# Redesigning a Minibinder Surface against a Bacterial Plasmid Stabilization Protein

The target is a bacterial plasmid stabilization protein, and the binder is a small designed protein. No binding measurement enters this account: the structures and the effects described are all computed predictions.

Target sequence: MDYKIEIKKSAQKELKNLPNKELKRVIEKISSLATNPRPTECKKLSGDEKYRVRIGNYRILYSIEDNILTIFIIKVGHRKNVYE

Starting binder sequence: DNINVFASKKAAGYKGRARKVAEEVVKAAGIDPDTMEIGPGTDPDAIAKAIKDAAKKDPLLKNLDIHVVAQRDKKDPNKLDIFIMIVAGKNSQ

Computed backbone of the complex, before any changes:
């Protein structure tokens, strides 16, 4: 199952400000979501098909649109700024 | 390796090609692809644009939806990080 990955502009701004180490980890996680958009470690947040995954102290908030096989990266932020 | 290429399942076969294109571009800019060390005059946006332009000329990559982001390492501004997301779609999405 292959998914297109799109990164919203607000998330792109957050990526630009990430330390390089975390940015690399986020890119690796995003790549894995393209082949497994609902991994066991993900947490479904609401009925809106919004999901969260963890990378160290950072979280990726994304949505899944199965009808168009697309994952939207909505937010990448420190755990303090993303509800668990 | 500072050239990181990610692909969806449909684009996986083009991963090596995308890396090769990125290596040719950084090499043409005077950057050693094995180290990705850069000087203060290197413009990451120009590198990212050059990679995308080269991909548009490539017979294997031109139909893919390719996203390229290049940035200086925040801790080591003498290094360039390149992030390539290859999305296999029906003609670049």
């Amino acid at each position: 199952m292959d998914y297109k990955i799109e990164i919203k502009k607000s998330a792109q701004k957050e990526l630009k400000n990430l330390p390089n180490k975390e940015l690399k980890r986020v890119i690796e996680k995003i790549s894995s979501l393209a082949t497994n958009p609902r991994p066991t470690e993900c947490k479904k947040l609401s009925g809106d098909e919004k999901y969260r995954v963890r990378i160290g102290n950072y979280r990726i908030l994304y949505s899944i649109e199965d009808n168009i096989l697309t994952i939207f990266i909505i937010k990448v932020g420190h755990r303090k700024n993303v509800y668990e | 390796d500072n050239i990181n290429v990610f692909a969806s399942k449909k684009a996986a076969g083009y991963k090596g090609r995308a890396r090769k294109v990125a290596e040719e571009v950084v090499k043409a800019a005077g950057i050693d692809p094995d180290t990705m060390e850069i000087g203060p005059g290197t413009d990451p946006d120009a590198i990212a644009k050059a990679i995308k332009d080269a991909a548009k000329k490539d017979p294997l990559l031109k139909n893919l939806d390719i996203h390229v982001v290049a940035q200086r390492d925040k801790k080591d501004p003498n290094k360039l990080d390149i992030f390539i997301m290859i999305v296999a779609g029906k003609n670049s999405q």

## Q71M

The Q71M variant, modelled in complex with the target, is seemingly a much stronger binder. Residue 71 lies on the binder's second strand. In the starting design, Q71's side chain hydrogen-bonds to the backbone of target K16 and rests against that residue. M71 gives up the hydrogen bond, keeps touching K16 and adds target L23. A likely reason is that an apolar side chain suits L23 better than an amide does. The whole pose also shifts, however, and the binder's D45 gains a salt bridge with target K16, so the side chain may not account for everything. Q71M enters the reference.

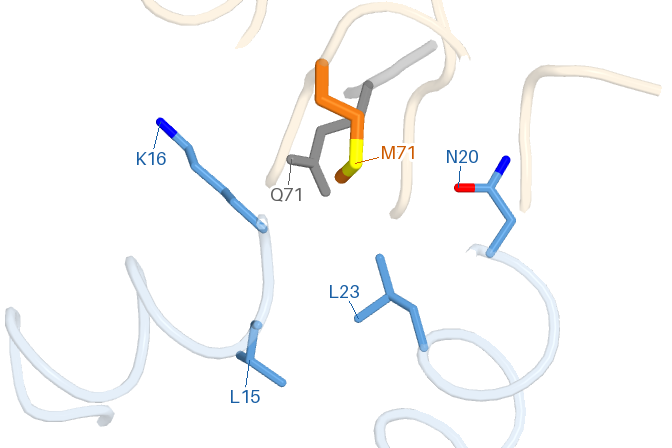
Close-up of Q71M, with the old side chain in gray, the new one in orange and target residues L15, K16, N20 and L23 in blue. Dashes in these pictures mark polar contacts in a single prediction; the text counts only contacts that most of the models share.

## A11V

Should A11V be made, recognition of the target is predicted to deteriorate. A11 sits on the binder's first helix, at the fringe of the interface, where it only grazes target D2. V11 loses even that. Elsewhere, the binder's F83 gives up target N20, while V87 exchanges D2 for I5. These small rearrangements do not clearly explain the decline. The mutation is dropped, as is any that fails to improve on the reference.

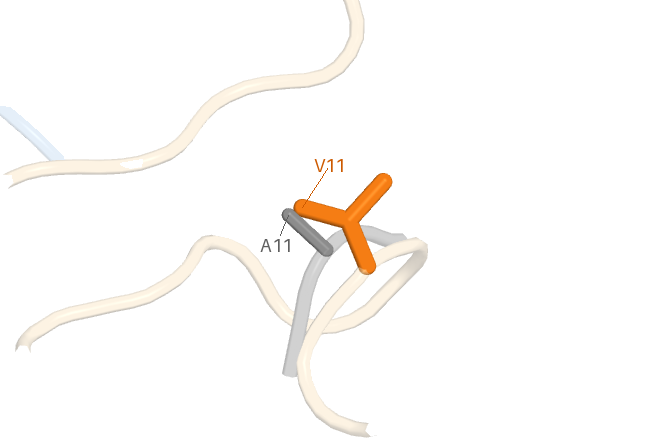
Close-up of A11V, where no target residue is near enough to be drawn.

## G89A

With G89A in place, the binder plausibly binds the target better, by a plain margin in the predictions. Position 89 is in a loop near the binder's C-terminal end. G89 has no side chain and makes only slight contact with target D2 and K4; A89 rests firmly against both. The added methyl group probably fills a little space that glycine leaves open. The reference now carries M71 and A89.

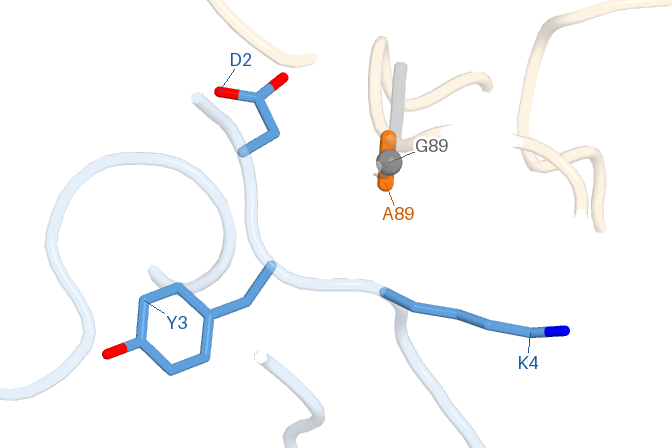
Close-up of G89A beside target residues D2, Y3 and K4.

## A70L

A70L, binder against the target: a large predicted regression from the reference. A70 is on the second strand, between V69 and M71, and has only a glancing contact with target K16. With L70, the modelling no longer settles on a dependable arrangement of the two proteins, so no new contacts can be read. The extra bulk of leucine may be more than this spot accommodates.

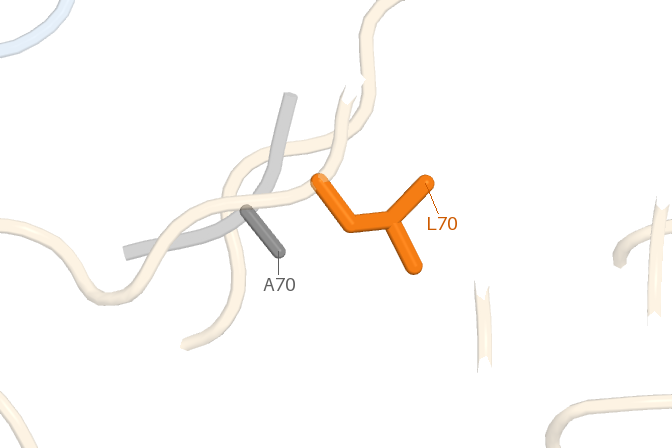
Close-up of A70L, with no target residue near enough to be drawn.

## A7N

The A7N variant, modelled in complex with the target, is seemingly a much weaker binder. A7 lies on the first strand, next to F6, and lightly touches target S31. Asparagine is larger and polar, and could in principle hydrogen-bond with a serine, yet the predicted complex loses its definition. Either the size or the polarity of N7 could be to blame; this step alone cannot separate them.

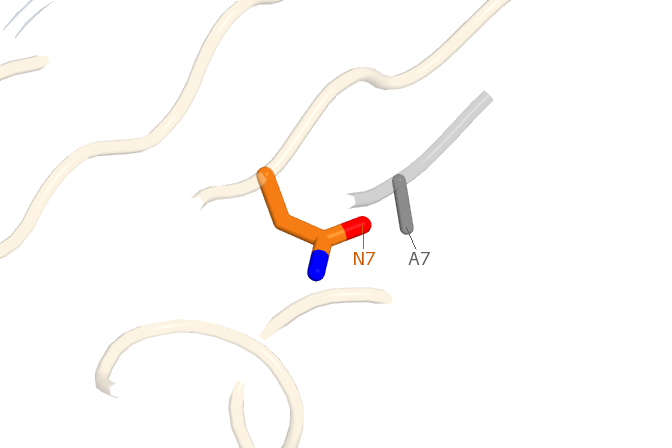
Close-up of A7N, with no target residue near enough to be drawn.

## V87Y

Should V87Y be made, recognition of the target is predicted to deteriorate severely. V87, on the third strand, nestles against target D2 and A34 in the reference. Y87 brings a much larger aromatic side chain, and the model finds no trustworthy way to dock the binder. A plausible reading is that the space beside A34 suits a compact apolar residue and not a bulky ring.

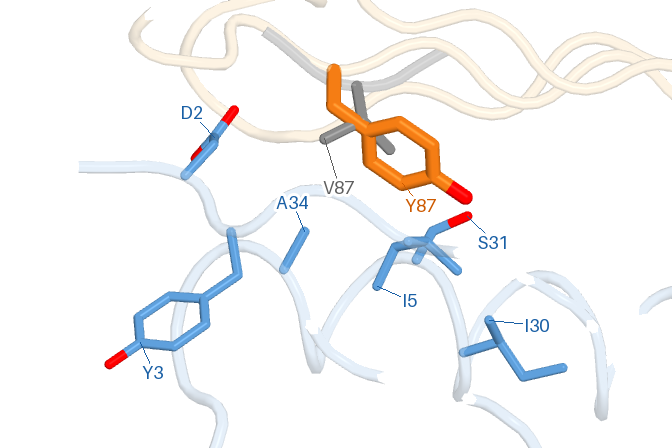
Close-up of V87Y near target residues D2, Y3, I5, I30, S31 and A34.

## A7L

With A7L in place, the binder plausibly binds the target far worse, according to the predictions. This step returns to the first-strand alanine beside target S31, now with an apolar replacement. L7 fares no better than N7 did: again the docked arrangement cannot be pinned down. Since a polar and an apolar side chain both fail here, their shared feature, greater size than alanine, is the likelier problem.

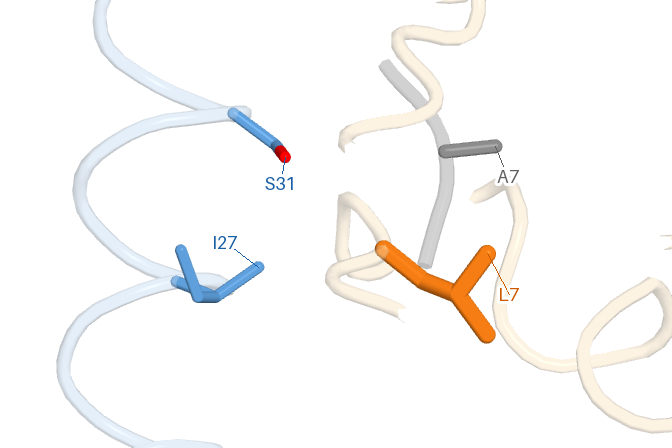
Close-up of A7L near target residues I27 and S31.

## F83L

F83L, binder against the target: a large predicted regression from the reference. F83 is on the third strand, where its ring lies against target L23, K24 and I27. L83 stays apolar and holds on to L23 and K24 but loses I27. The binder's D65 gains a contact with target K4, which evidently does not compensate in the prediction. Leucine probably offers too little surface to replace the ring.

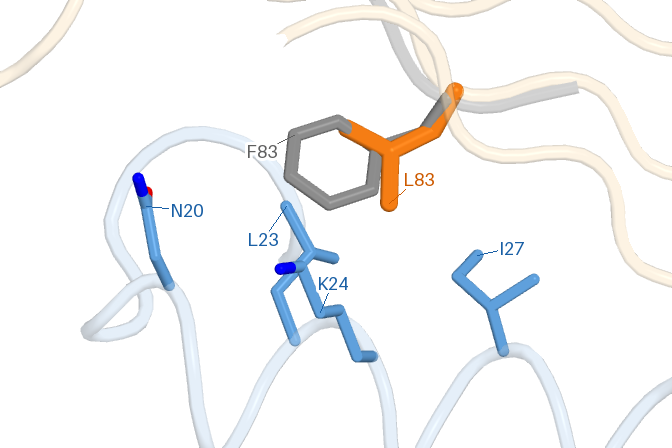
Close-up of F83L with target residues N20, L23, K24 and I27.

## F83M

The F83M variant, modelled in complex with the target, is seemingly a much weaker binder. Methionine is longer than leucine and also apolar, but M83 leaves L23, K24 and I27 altogether and touches target L15 and K16 instead. The binder's K74 loses its hydrogen bond to the backbone of K16 and its contact with N17, and H67 no longer rests against I5. With both flexible apolar replacements failing, the aromatic ring itself seems to matter at position 83.

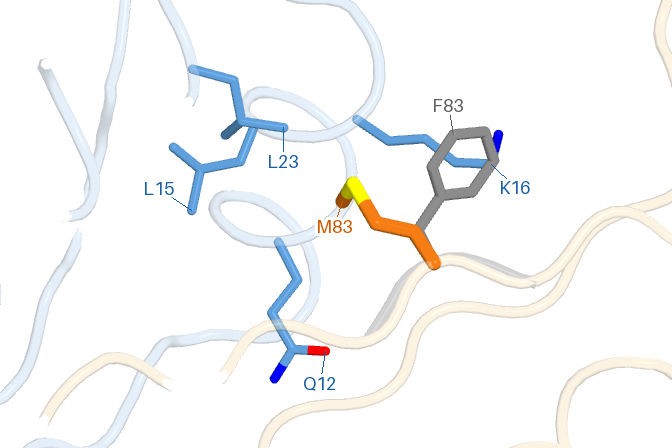
Close-up of F83M, the old binder laid onto the new pose, with target residues Q12, L15, K16 and L23.

## M85F

Should M85F be made, recognition of the target is predicted to deteriorate severely. M85, on the third strand, reaches target I5, I27, I30 and S31. F85 touches only I7, and the whole pose moves: F6 loses K24 and E28, and the salt bridge between the binder's D45 and target K16 disappears. New contacts from F83 to L15 and K16 do not rescue the prediction. A flexible methionine may fit among these isoleucines better than a rigid ring.

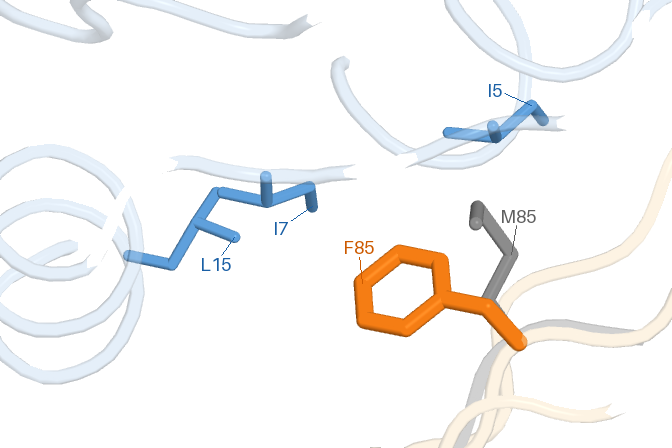
Close-up of M85F, the old binder laid onto the new pose, with target residues I5, I7 and L15.

## N4Y

With N4Y in place, the binder plausibly binds the target far worse, according to the predictions. N4 is on the first strand and only brushes target K24. Y4 looks more engaged, resting on K24 and hydrogen-bonding to N20. Yet the pose shifts, and the binder loses F6's contact with K24, D45's salt bridge with K16 and D65's hydrogen bond to the backbone of I5. Local gains seem to come at the expense of the wider interface.

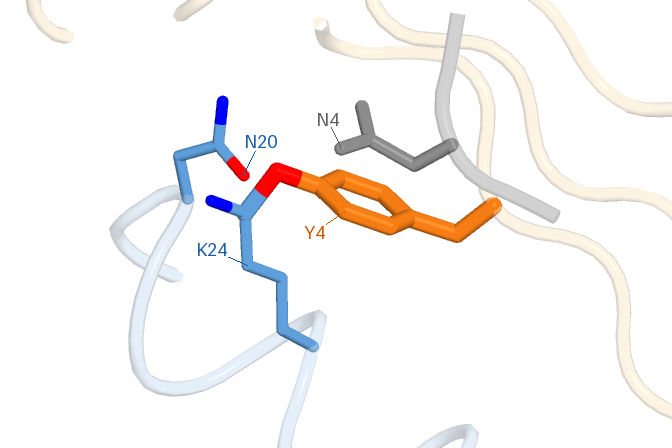
Close-up of N4Y with target residues N20 and K24.

## S8D

S8D, binder against the target: a large predicted regression from the reference. S8, in a loop, hydrogen-bonds to target D2. Replacing it with aspartate leaves the model without a reliable complex. The likely reason is charge: D8 would set a second acidic side chain close to the acidic D2, where repulsion is expected.

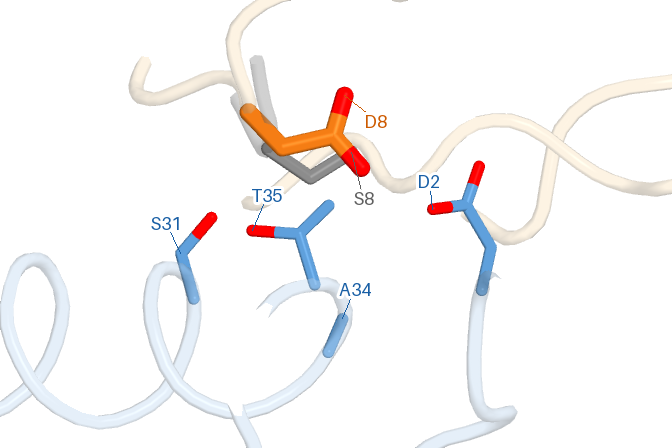
Close-up of S8D near target residues D2, S31, A34 and T35.

## H67F

The H67F variant, modelled in complex with the target, is seemingly a weaker binder, though the drop is not among the largest. H67, on the second strand, rests against target I5 and its side chain hydrogen-bonds to that residue's backbone. F67 moves to I7, Q12 and L15, gaining apolar contact but losing the hydrogen bond, which phenylalanine's side chain cannot make. That loss probably outweighs the gain.

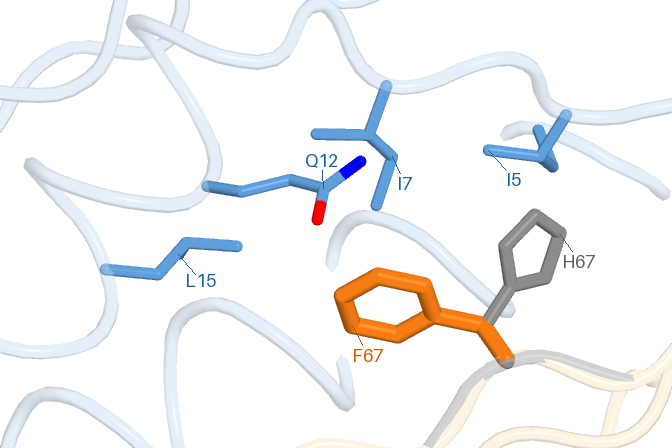
Close-up of H67F with target residues I5, I7, Q12 and L15.

## D81H

Should D81H be made, recognition of the target is predicted to deteriorate severely. D81, on the third strand, hydrogen-bonds to target N20. H81 keeps that bond and even adds contact with N20, so the local picture does not explain the result. The damage shows elsewhere: the pose shifts, and D45 and D65 lose their polar links to K16 and I5.

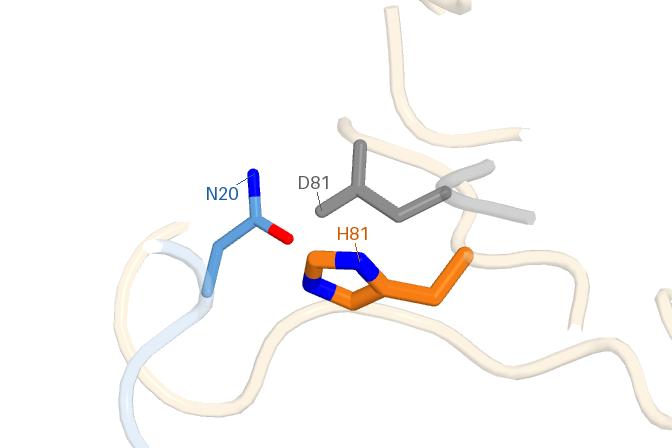
Close-up of D81H with target residue N20.

## F6W

With F6W in place, the binder plausibly binds the target far worse, according to the predictions. F6, on the first strand, lies against target K24, I27 and E28. Tryptophan is aromatic too, but larger, and the complex can no longer be placed with confidence. The site probably has too little room for the bigger ring system.

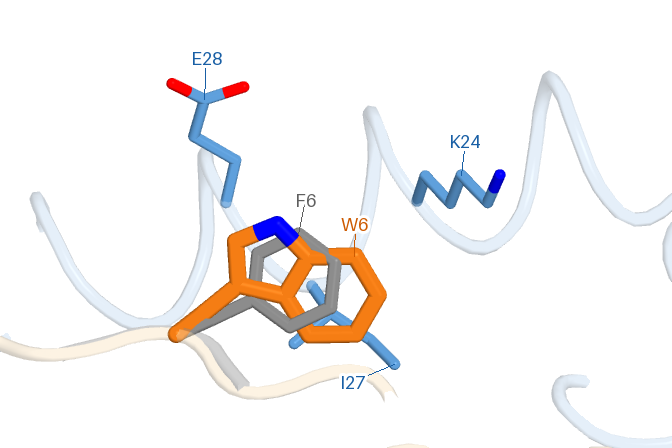
Close-up of F6W, the variant laid onto the earlier design's pose, with target residues K24, I27 and E28.

## N4V

N4V, binder against the target: a large predicted regression from the reference. V4 grazes target K24 much as N4 does, and the only other recorded change is that the binder's K74 loses L18. These contacts do not account for so large a drop. Together with N4Y, the step suggests that asparagine is worth keeping, for reasons the interface does not reveal.

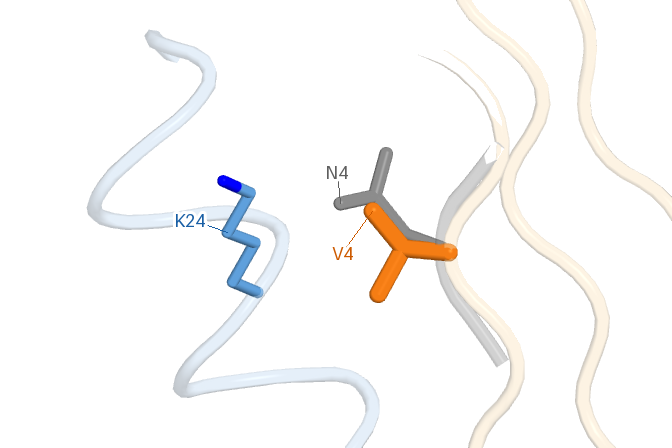
Close-up of N4V with target residue K24.

## V69L

The V69L variant, modelled in complex with the target, is seemingly a stronger binder, by a plain margin. V69, on the second strand, touches target K16. L69 keeps that contact and also reaches L15, probably because its side chain is longer. K74 gains a hydrogen bond to N20 and D65 a contact with K4, while M71 loses L23. V69L joins Q71M and G89A in the reference.

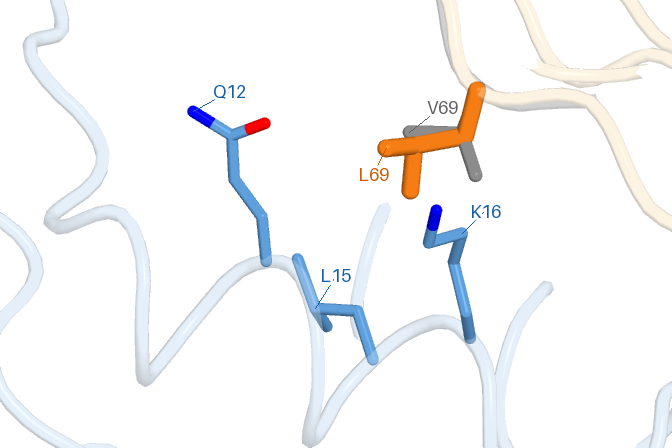
Close-up of V69L with target residues Q12, L15 and K16.

## K90Y

Should K90Y be made, recognition of the target is predicted to continue essentially unaltered. K90, in the loop after A89, rests against target M1. Y90 loses that contact without replacing it, so the contact probably contributes little. The reference keeps K90.

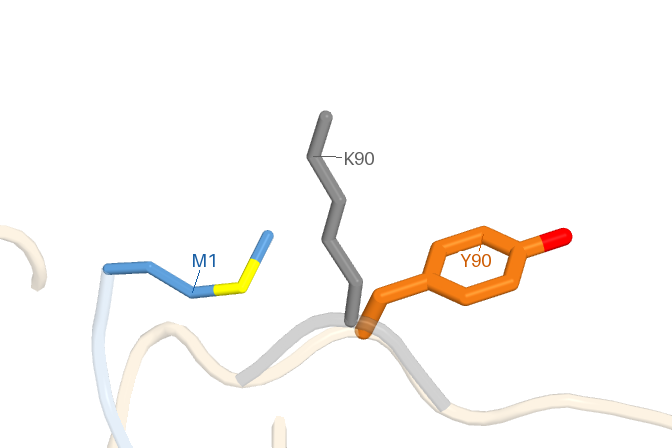
Close-up of K90Y near target residue M1.

## The resulting design

The best design overall carries Q71M, G89A and V69L, and is predicted to bind far better than the starting binder.

Final binder sequence: DNINVFASKKAAGYKGRARKVAEEVVKAAGIDPDTMEIGPGTDPDAIAKAIKDAAKKDPLLKNLDIHVLAMRDKKDPNKLDIFIMIVAAKNSQ

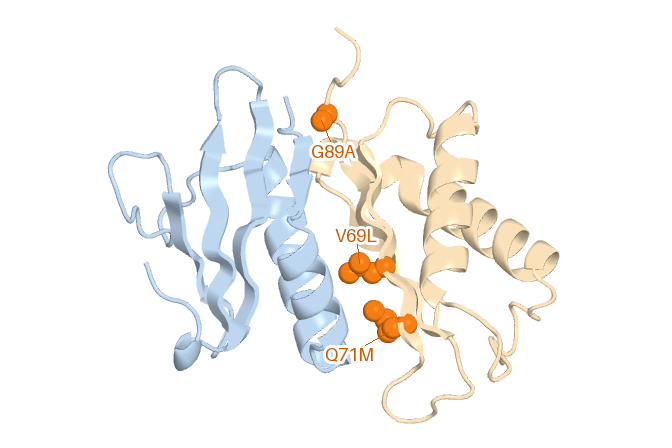
The whole final complex, target in pale blue and binder in pale orange, with the changed side chains L69, M71 and A89 as orange spheres.

## What this target wants from a binder

The predictions favor an apolar core set against the target's helical surface. F6 and F83 cover K24 and I27, and phenylalanine is the best residue tried at either position: tryptophan fails at 6, leucine and methionine at 83. M85 serves the neighboring isoleucines, where phenylalanine does poorly. On the second strand, longer apolar side chains at 69 and 71 suit L15 and K16, although the gain at 71 comes with a shift in pose.

Around this core, the predictions favor well-placed polar groups: H67 bonding to the backbone of I5, D81 to N20, and S8 to D2. Extra negative charge beside D2 is best avoided. N4 also merits keeping, though its role is unexplained.

Size needs care. Small residues are favored at 7 and 70, and valine over tyrosine at 87, while position 89 gains from the single step up from glycine to alanine. Position 90 appears tolerant. Above all, a new local contact is no guarantee of better predicted binding: N4Y and H67F both gain contacts and still lose ground.